# Designing a nanobody against a Variovorax peptidase domain

The target is a peptidase S24/S26A/S26B/S26C domain-containing protein from an unclassified Variovorax.

Target sequence, possibly a single domain of the protein: MEGAMNYPISMFRVIDASMTSPDSEAQYSFPEGTVLLVDPNRSVDPGDFVIAKDVDTQQATFKRLAYDGGRWYLRPLNPNFKTVEIDDPKLRIIGRVTEYQCVGRL

Starting nanobody, numbered sequentially rather than by an antibody scheme: QVQLQESGGGLVQPGGSLRLSCIASGRTSEIDLMGWFRQVPGKERTFVSGIDTDTDDTYYVNSVKGRFTISRDRAKNTVYLQMNSLKPEDTAVYYCAAVRNQYFENYWGQGTQVTVSS

The predicted pose of the binder on its target:
Amino acid sequence: MEGAMNYPISMFRVIDASMTSPDSEAQYSFPEGTVLLVDPNRSVDPGDFVIAKDVDTQQATFKRLAYDGGRWYLRPLNPNFKTVEIDDPKLRIIGRVTEYQCVGRL
Amino acid sequence: QVQLQESGGGLVQPGGSLRLSCIASGRTSEIDLMGWFRQVPGKERTFVSGIDTDTDDTYYVNSVKGRFTISRDRAKNTVYLQMNSLKPEDTAVYYCAAVRNQYFENYWGQGTQVTVSS
Repeated sequence: MEGAMNYPISMFRVIDASMTSPDSEAQYSFPEGTVLLVDPNRSVDPGDFVIAKDVDTQQATFKRLAYDGGRWYLRPLNPNFKTVEIDDPKLRIIGRVTEYQCVGRL
Repeated sequence: QVQLQESGGGLVQPGGSLRLSCIASGRTSEIDLMGWFRQVPGKERTFVSGIDTDTDDTYYVNSVKGRFTISRDRAKNTVYLQMNSLKPEDTAVYYCAAVRNQYFENYWGQGTQVTVSS
């Protein structure tokens, strides 16, 4: 992509159940081991899937971005995990998830 | 700090084969994923194939399934991409990638050119 800042699209492996939806009618569910493609050059909107980093620990997390009541949240698809406001703890969005690939085993 | 070094690119006729190699060095013990991306000039770098370094599960973009095979040699810290039945559409610079998930740290090689031309 000439003429633009070119941070490459990268990969992320889902490492926990927070994005595994227990709802059989859910449009999206990302089991552990799912490989995500992450684009750091894309803007993000509510409803997008994102990678964010904790500013203090630098640890990465994968969640769904939400905006409600003037505040931004990172929402798990699994209701057993808590929704977190971006400013508590302070989180920085690193990139937008644009593609994913699950391995289905029976 | 991980360094990746690709090799194996070149010029090949349609229907031909190439095998790409990527040697990882440095702090390799925490790498969670390795794989290959490719880039055509003027376009975004796109995913080709990946391998989970713990389980050896493999991942492919649909356009290469059945033609490309990713594998690795744990002892040599090397990942391979066997590319068979090559098409002109496969022409690109191929980049090796490695990811340390915990901190979303991504490492890239310098790229190796693959050209499929009659």

All structures here are predicted, and every gain or loss in binding is a model's judgment of the interface, not a measurement.

## 1. Q102S

Q: In the nanobody's CDR3, Q102 forms a backbone-to-backbone hydrogen bond with target A60. What does Q102S do?

A: Computed binding stays about the same, and the starting design remains the current lead. Serine keeps the hydrogen bond, which uses only main-chain atoms, so the glutamine side chain probably adds little.

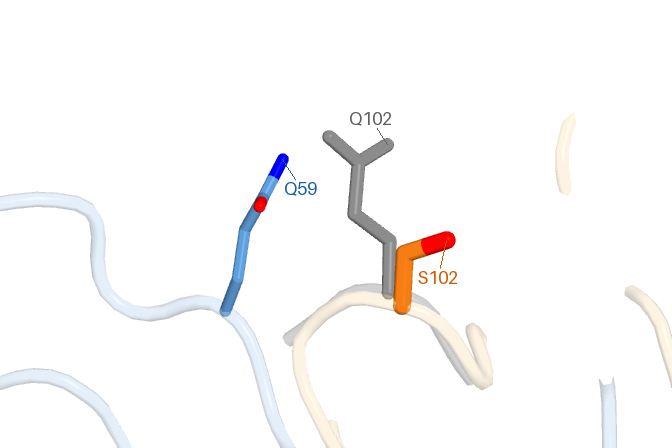
Q102S near target Q59, with the old side chain in gray, the new one in orange and target residues in blue. Throughout, dashed lines are the polar contacts of just the one model drawn; the text follows the consensus of the predictions, so the two can differ.

## 2. D52W

Q: D52 in CDR2 lies against target R13 and forms a salt bridge with it. How does D52W fare?

A: It ranks worse and is set aside. Tryptophan touches target R13 and G33 but cannot make the salt bridge. In CDR1, D32 stops packing against target R13, and L33 loses target F12 and V35. The large ring may be crowding these neighbors.

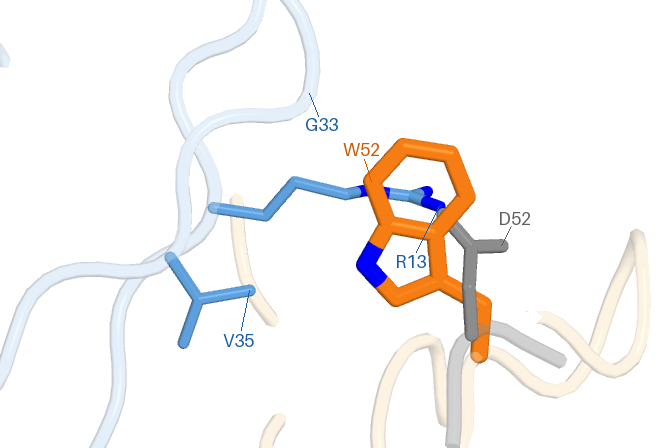
D52W with target R13, G33 and V35.

## 3. N101W

Q: N101 in CDR3 rests on target F12 and R13 and hydrogen-bonds to the R13 backbone. What happens with N101W?

A: The variant is far less likely to bind, by the model, and is dropped. The nanobody can no longer be placed reliably, so there are no new contacts to interpret. A plausible explanation is that tryptophan needs more room than this site offers.

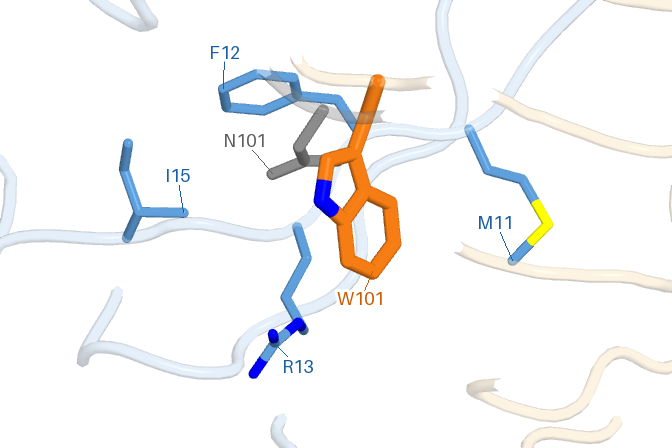
N101W with target M11, F12, R13 and I15.

## 4. V99T

Q: V99 in CDR3 sits against target M11. What follows from V99T, which replaces a methyl group with a hydroxyl?

A: The change is expected to help, and this variant becomes the current lead. Threonine hydrogen-bonds to the backbone of target M11. It probably suits the site because it keeps valine's compact shape while offering a polar group to the target's strand.

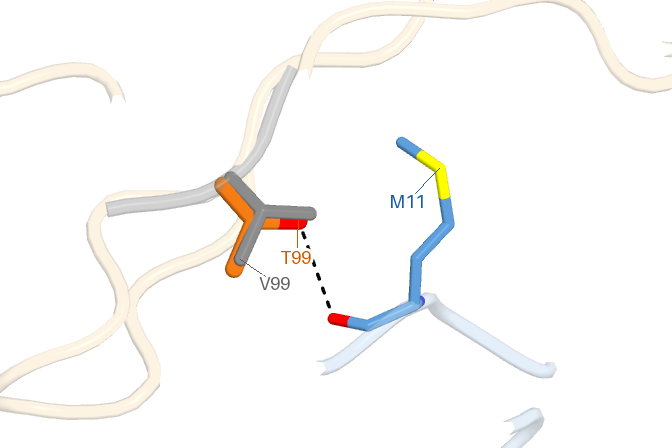
V99T beside target M11.

## 5. D52L/N106T

Q: D52 still makes its salt bridge with target R13, while N106 in CDR3 hydrogen-bonds to target S10. How does D52L/N106T compare with the current lead?

A: Computed binding goes up, and both changes are carried forward. L52 packs against target R13 and G33, and T106 against target S10. Binder D32 trades its side-chain contacts with R13 for a backbone hydrogen bond, binder D54 gains a salt bridge to R13, and binder N101 reaches target I15. The new salt bridge may compensate for those lost, but neither change can be credited alone.

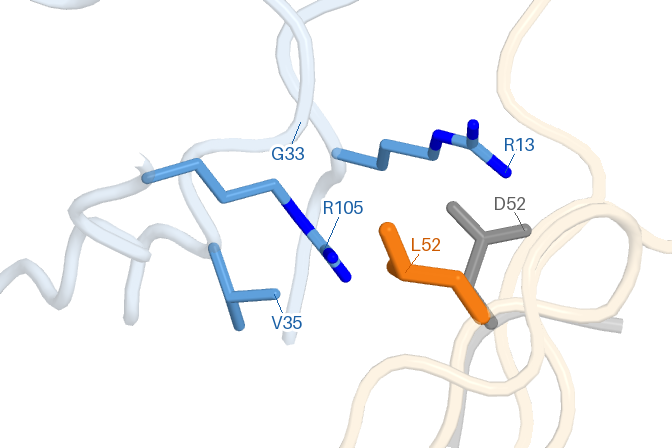
D52L with target R13, G33, V35 and R105.

## 6. Y103E

Q: The nanobody's Y103, in CDR3, makes a backbone hydrogen bond to target K53 and leans on target Q58 and Q59. What is the effect of Y103E?

A: It ranks about level with the current lead, which stays. Glutamate keeps the bond to K53 and the contact with Q58, losing only Q59. The aromatic ring appears dispensable.

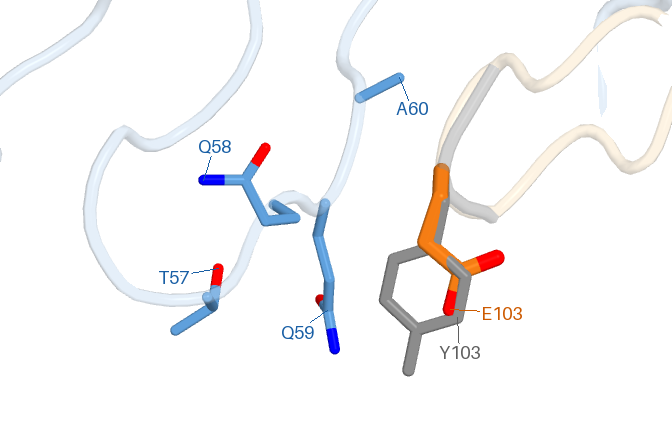
Y103E with target T57, Q58, Q59 and A60.

## 7. G35E/D54K

Q: G35 in CDR1 only grazes target M11, and D54 in CDR2 forms a salt bridge with target R13. What does G35E/D54K do?

A: The pair is strongly disfavored by the calculation and is not kept. E35 hydrogen-bonds to target S10 and the M11 backbone and packs against M11, which binder F47 also touches. K54 finds no lasting partner, binder D32 loses its bond to R13, and binder L33 slips off target F12 and R13. Lysine may be repelled by the arginine, or glutamate may crowd the interface; this variant cannot separate the two.

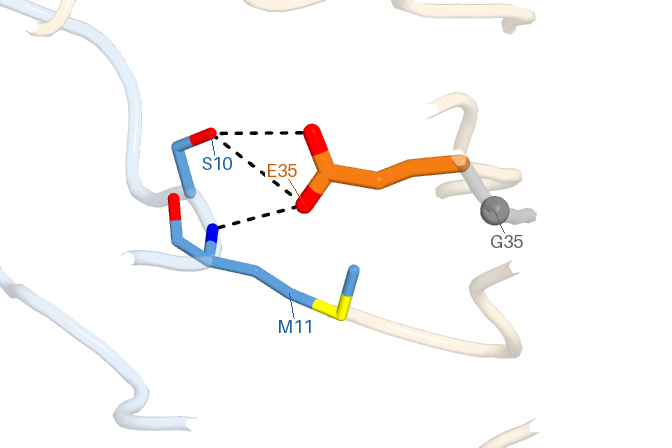
G35E with target S10 and M11.

## 8. L52Y

Q: L52 in CDR2 contacts target R13 and G33. How does the model treat L52Y?

A: Computed binding falls sharply, so leucine stays. Tyrosine keeps both contacts and adds a hydrogen bond to the G33 backbone. However, binder Y59 loses its own bond to that backbone, binder D32 loses its bond to R13, and binder N101 leaves target I15. The ring seems to gain its new bond by displacing others.

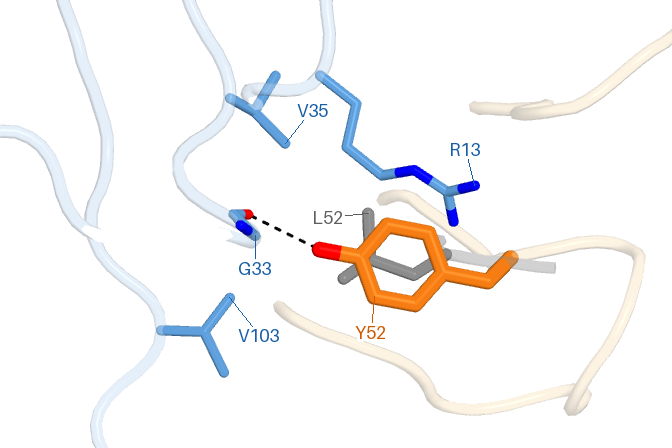
L52Y with target R13, G33, V35 and V103.

## 9. L33A

Q: The nanobody's L33, in CDR1, nestles among target M11, F12, R13 and V35. What comes of L33A?

A: It is expected to hurt a great deal and is discarded. Alanine retains only a faint contact with M11, and binder N101 loses target I15. Binder F47 picks up M11 and binder L52 picks up V35, but these apparently cannot replace a leucine that fills the space between those target residues.

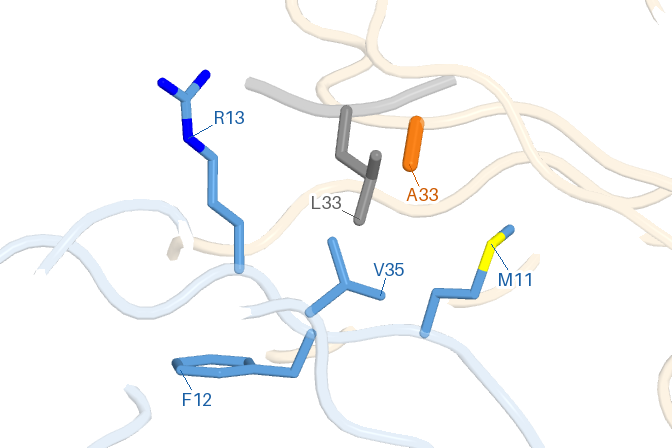
L33A with target M11, F12, R13 and V35.

## 10. Y103S/F104M

Q: In CDR3, Y103 touches target K53, Q58 and Q59, while F104 sits in a largely hydrophobic pocket of target S10, F12, V38, I51 and I94. Where does Y103S/F104M rank?

A: It ranks far worse, leaving the current lead in place. S103 keeps only the backbone bond to K53, and M104 contacts the pocket except for S10. Binder D32 and L33 lose contacts with target R13, and binder N101 with target I15. Since Y103E was tolerated, a poorer fit by flexible methionine is a reasonable suspect, though serine may share the blame.

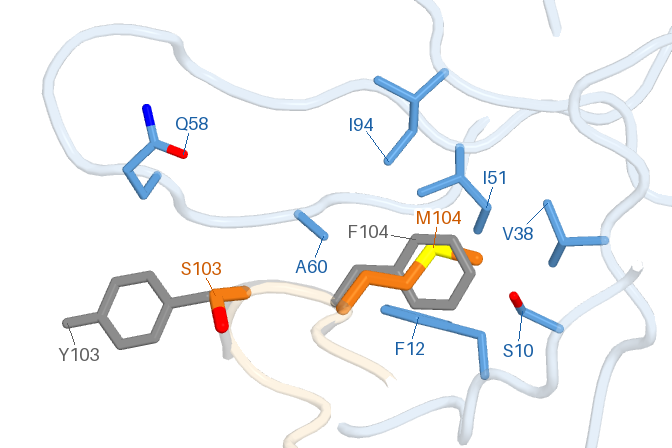
Y103S/F104M with target S10, F12, V38, I51, Q58, A60 and I94.

## 11. F104D

Q: F104 occupies that same pocket, against target F12, V38, I51 and I94 as well as S10. What does F104D do by itself?

A: By the model, binding becomes much less likely, and phenylalanine is retained. Aspartate makes only a glancing contact with F12. Binder T99 and Y103 come into contact with F12, while binder N101 loses both F12 and its bond to target R13. A short, charged side chain probably leaves the pocket empty and is costly to bury among nonpolar groups.

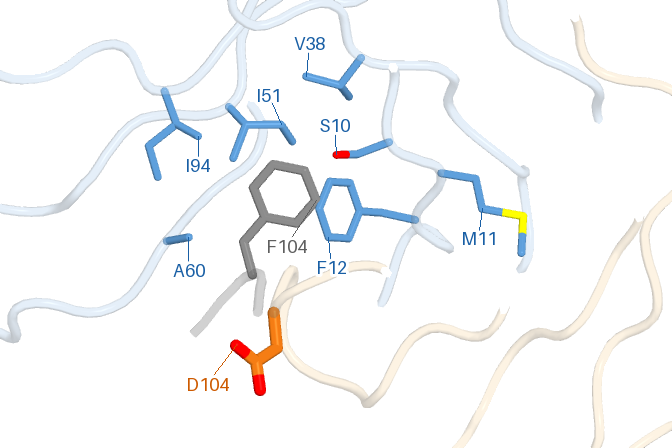
F104D with target S10, M11, F12, V38, I51, A60 and I94.

## 12. L52F

Q: L52 lies against target R13 and G33. What happens with L52F, which brings a ring without tyrosine's hydroxyl?

A: The calculation strongly disfavors it, and the current lead stands. Phenylalanine touches target R13 and V35 but not G33. Binder L33 loses target F12 and R13, and framework residue F37 loses target I9. Taken with tryptophan and tyrosine, this points to ring bulk as the likely problem.

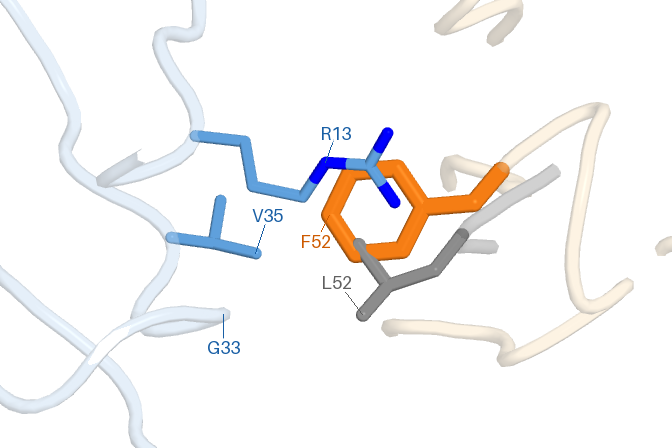
L52F with target R13, G33 and V35.

## 13. N101A

Q: The nanobody's N101 now contacts target F12, R13 and I15 and hydrogen-bonds to the R13 backbone. How does N101A fare?

A: It ranks better and becomes the current lead. Alanine keeps F12 and I15 while giving up R13, which binder D32 packs against again. Binder T99 exchanges its hydrogen bond to target M11 for packing, so that bond is evidently not essential. A small nonpolar group probably fits more easily beside F12 and I15, consistent with the result for tryptophan.

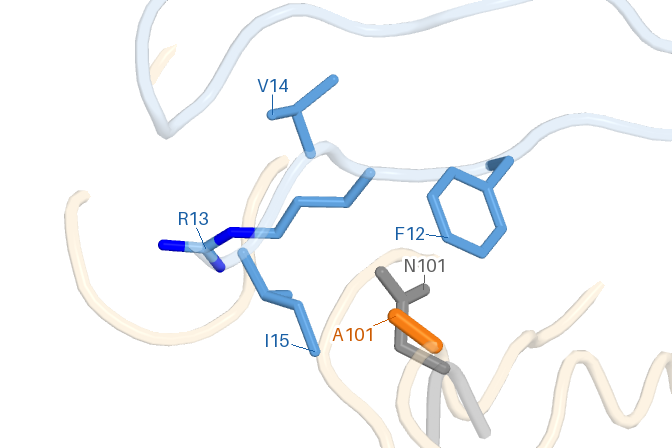
N101A with target F12, R13, V14 and I15.

## 14. D57Q

Q: D57 in CDR2 touches target V103 and forms a salt bridge with target R105. What is the effect of D57Q?

A: Computed binding hardly moves, and the change is not adopted. Glutamine keeps the V103 contact but loses the salt bridge. That charge pair may contribute little because water competes for both partners.

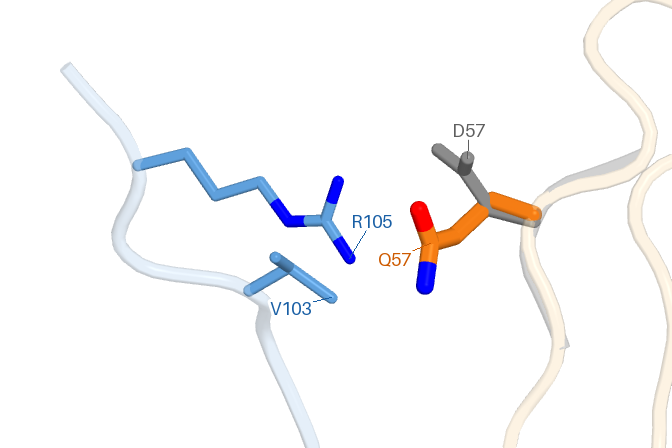
D57Q with target V103 and R105.

## 15. L52G

Q: L52 still packs against target R13 and G33. What does L52G, which removes the side chain, do?

A: The variant ranks about the same, so leucine stays. Glycine only brushes R13. Binder D32 loses its contacts with R13, and binder T99 returns from packing against target M11 to hydrogen-bonding with its backbone. Leucine's own contacts therefore seem to matter little: the position tolerates empty space better than a ring.

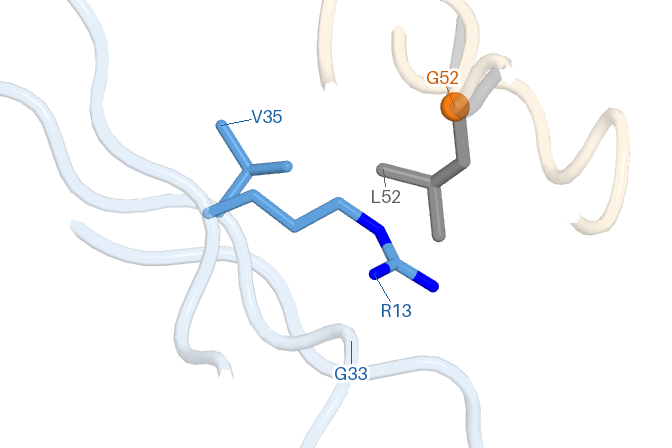
L52G with target R13, G33 and V35.

## 16. L52F

Q: The current lead now carries A101, and its L52 contacts target R13 and G33. How does L52F do in this setting?

A: Once again it is expected to hurt badly and is left out. The ring reaches target R13, V35 and V103, while binder F47 gains target M11 and binder F104 gains target A60. Yet binder L33 loses R13 and V35, and binder D57 loses V103. Every aromatic change at position 52 disturbs a CDR1 contact, which suggests crowding.

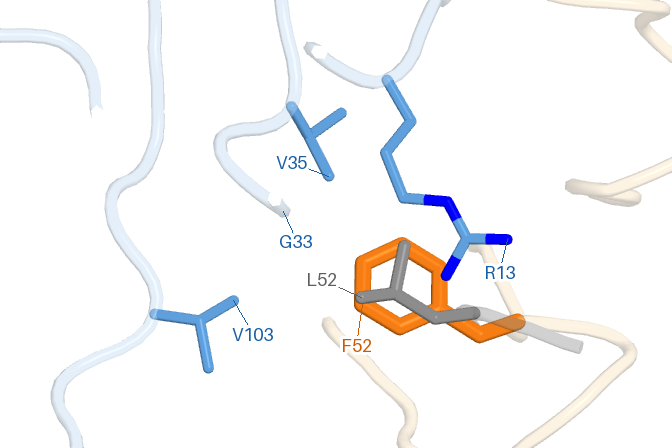
L52F with target R13, G33, V35 and V103.

## 17. D32S/L33F

Q: In CDR1, D32 packs against target R13 and makes a backbone hydrogen bond to it, while L33 contacts target M11, F12, R13 and V35. What is the result of D32S/L33F?

A: Computed binding drops steeply, and the pair is rejected. The model finds no dependable placement for the nanobody, so contacts cannot explain the result. Phenylalanine may overfill the leucine's site, but losing the acid near R13 could also matter.

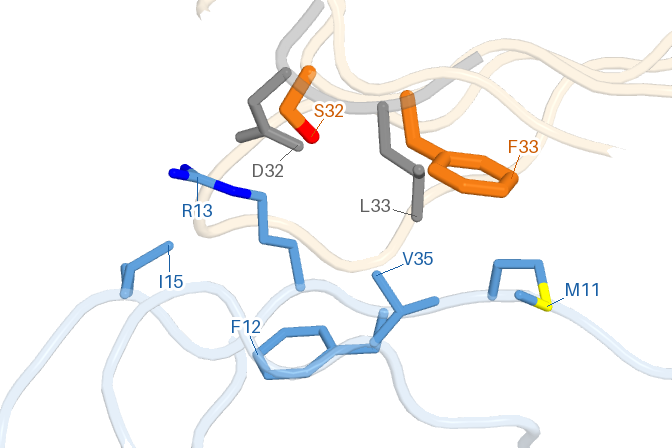
D32S/L33F with target M11, F12, R13, I15 and V35.

## The final design

The best design is variant 13, which carries D52L/V99T/N101A/N106T. It ranks far better than the starting nanobody, and its interface is predicted with confidence.

Final sequence: QVQLQESGGGLVQPGGSLRLSCIASGRTSEIDLMGWFRQVPGKERTFVSGILTDTDDTYYVNSVKGRFTISRDRAKNTVYLQMNSLKPEDTAVYYCAATRAQYFETYWGQGTQVTVSS

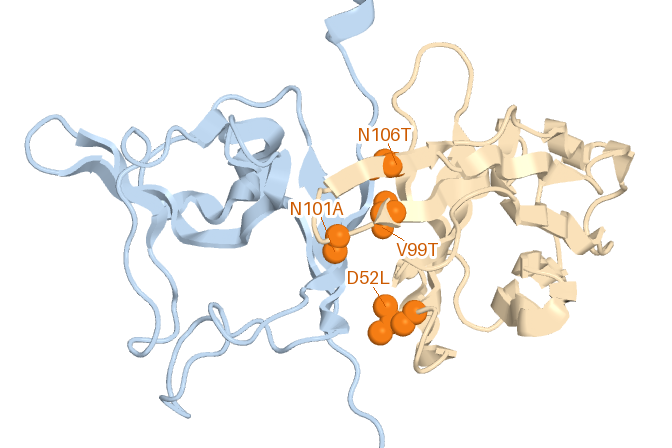
The final complex, with the target in pale blue, the nanobody in pale orange and the changed side chains as orange spheres.

## What this target wants from a binder

The predictions favor a binder that covers the target's strand from S10 to R13 and fills the nonpolar sites around it. The clearest anchors are binder L33, against target M11, F12, R13 and V35, and binder F104, in the pocket lined by target F12, V38, I51 and I94. Both appear to need well-fitted hydrophobic side chains, and no variant replacing either matches the original. Binder F37, R45, F47, Y59, Y60 and W108 extend the interface, though their importance is untested.

Around the anchors, the model prefers compact residues: threonine at binder position 99 and alanine at 101. L52 and T106 are favored as a pair, although glycine does about as well at 52. Binder D32 and D54 provide acidic groups near target R13, but neither is changed on its own. Binder positions 102 and 103, which hydrogen-bond through their backbones, each tolerate a different side chain, and the salt bridge from binder D57 appears optional.

The calculations argue against aromatic rings at binder position 52, tryptophan at 101, alanine at 33 and aspartate at 104, and against the combinations G35E/D54K, Y103S/F104M and D32S/L33F. Here, an added contact does not raise predicted binding when it comes with a loosened hold around target F12 and R13.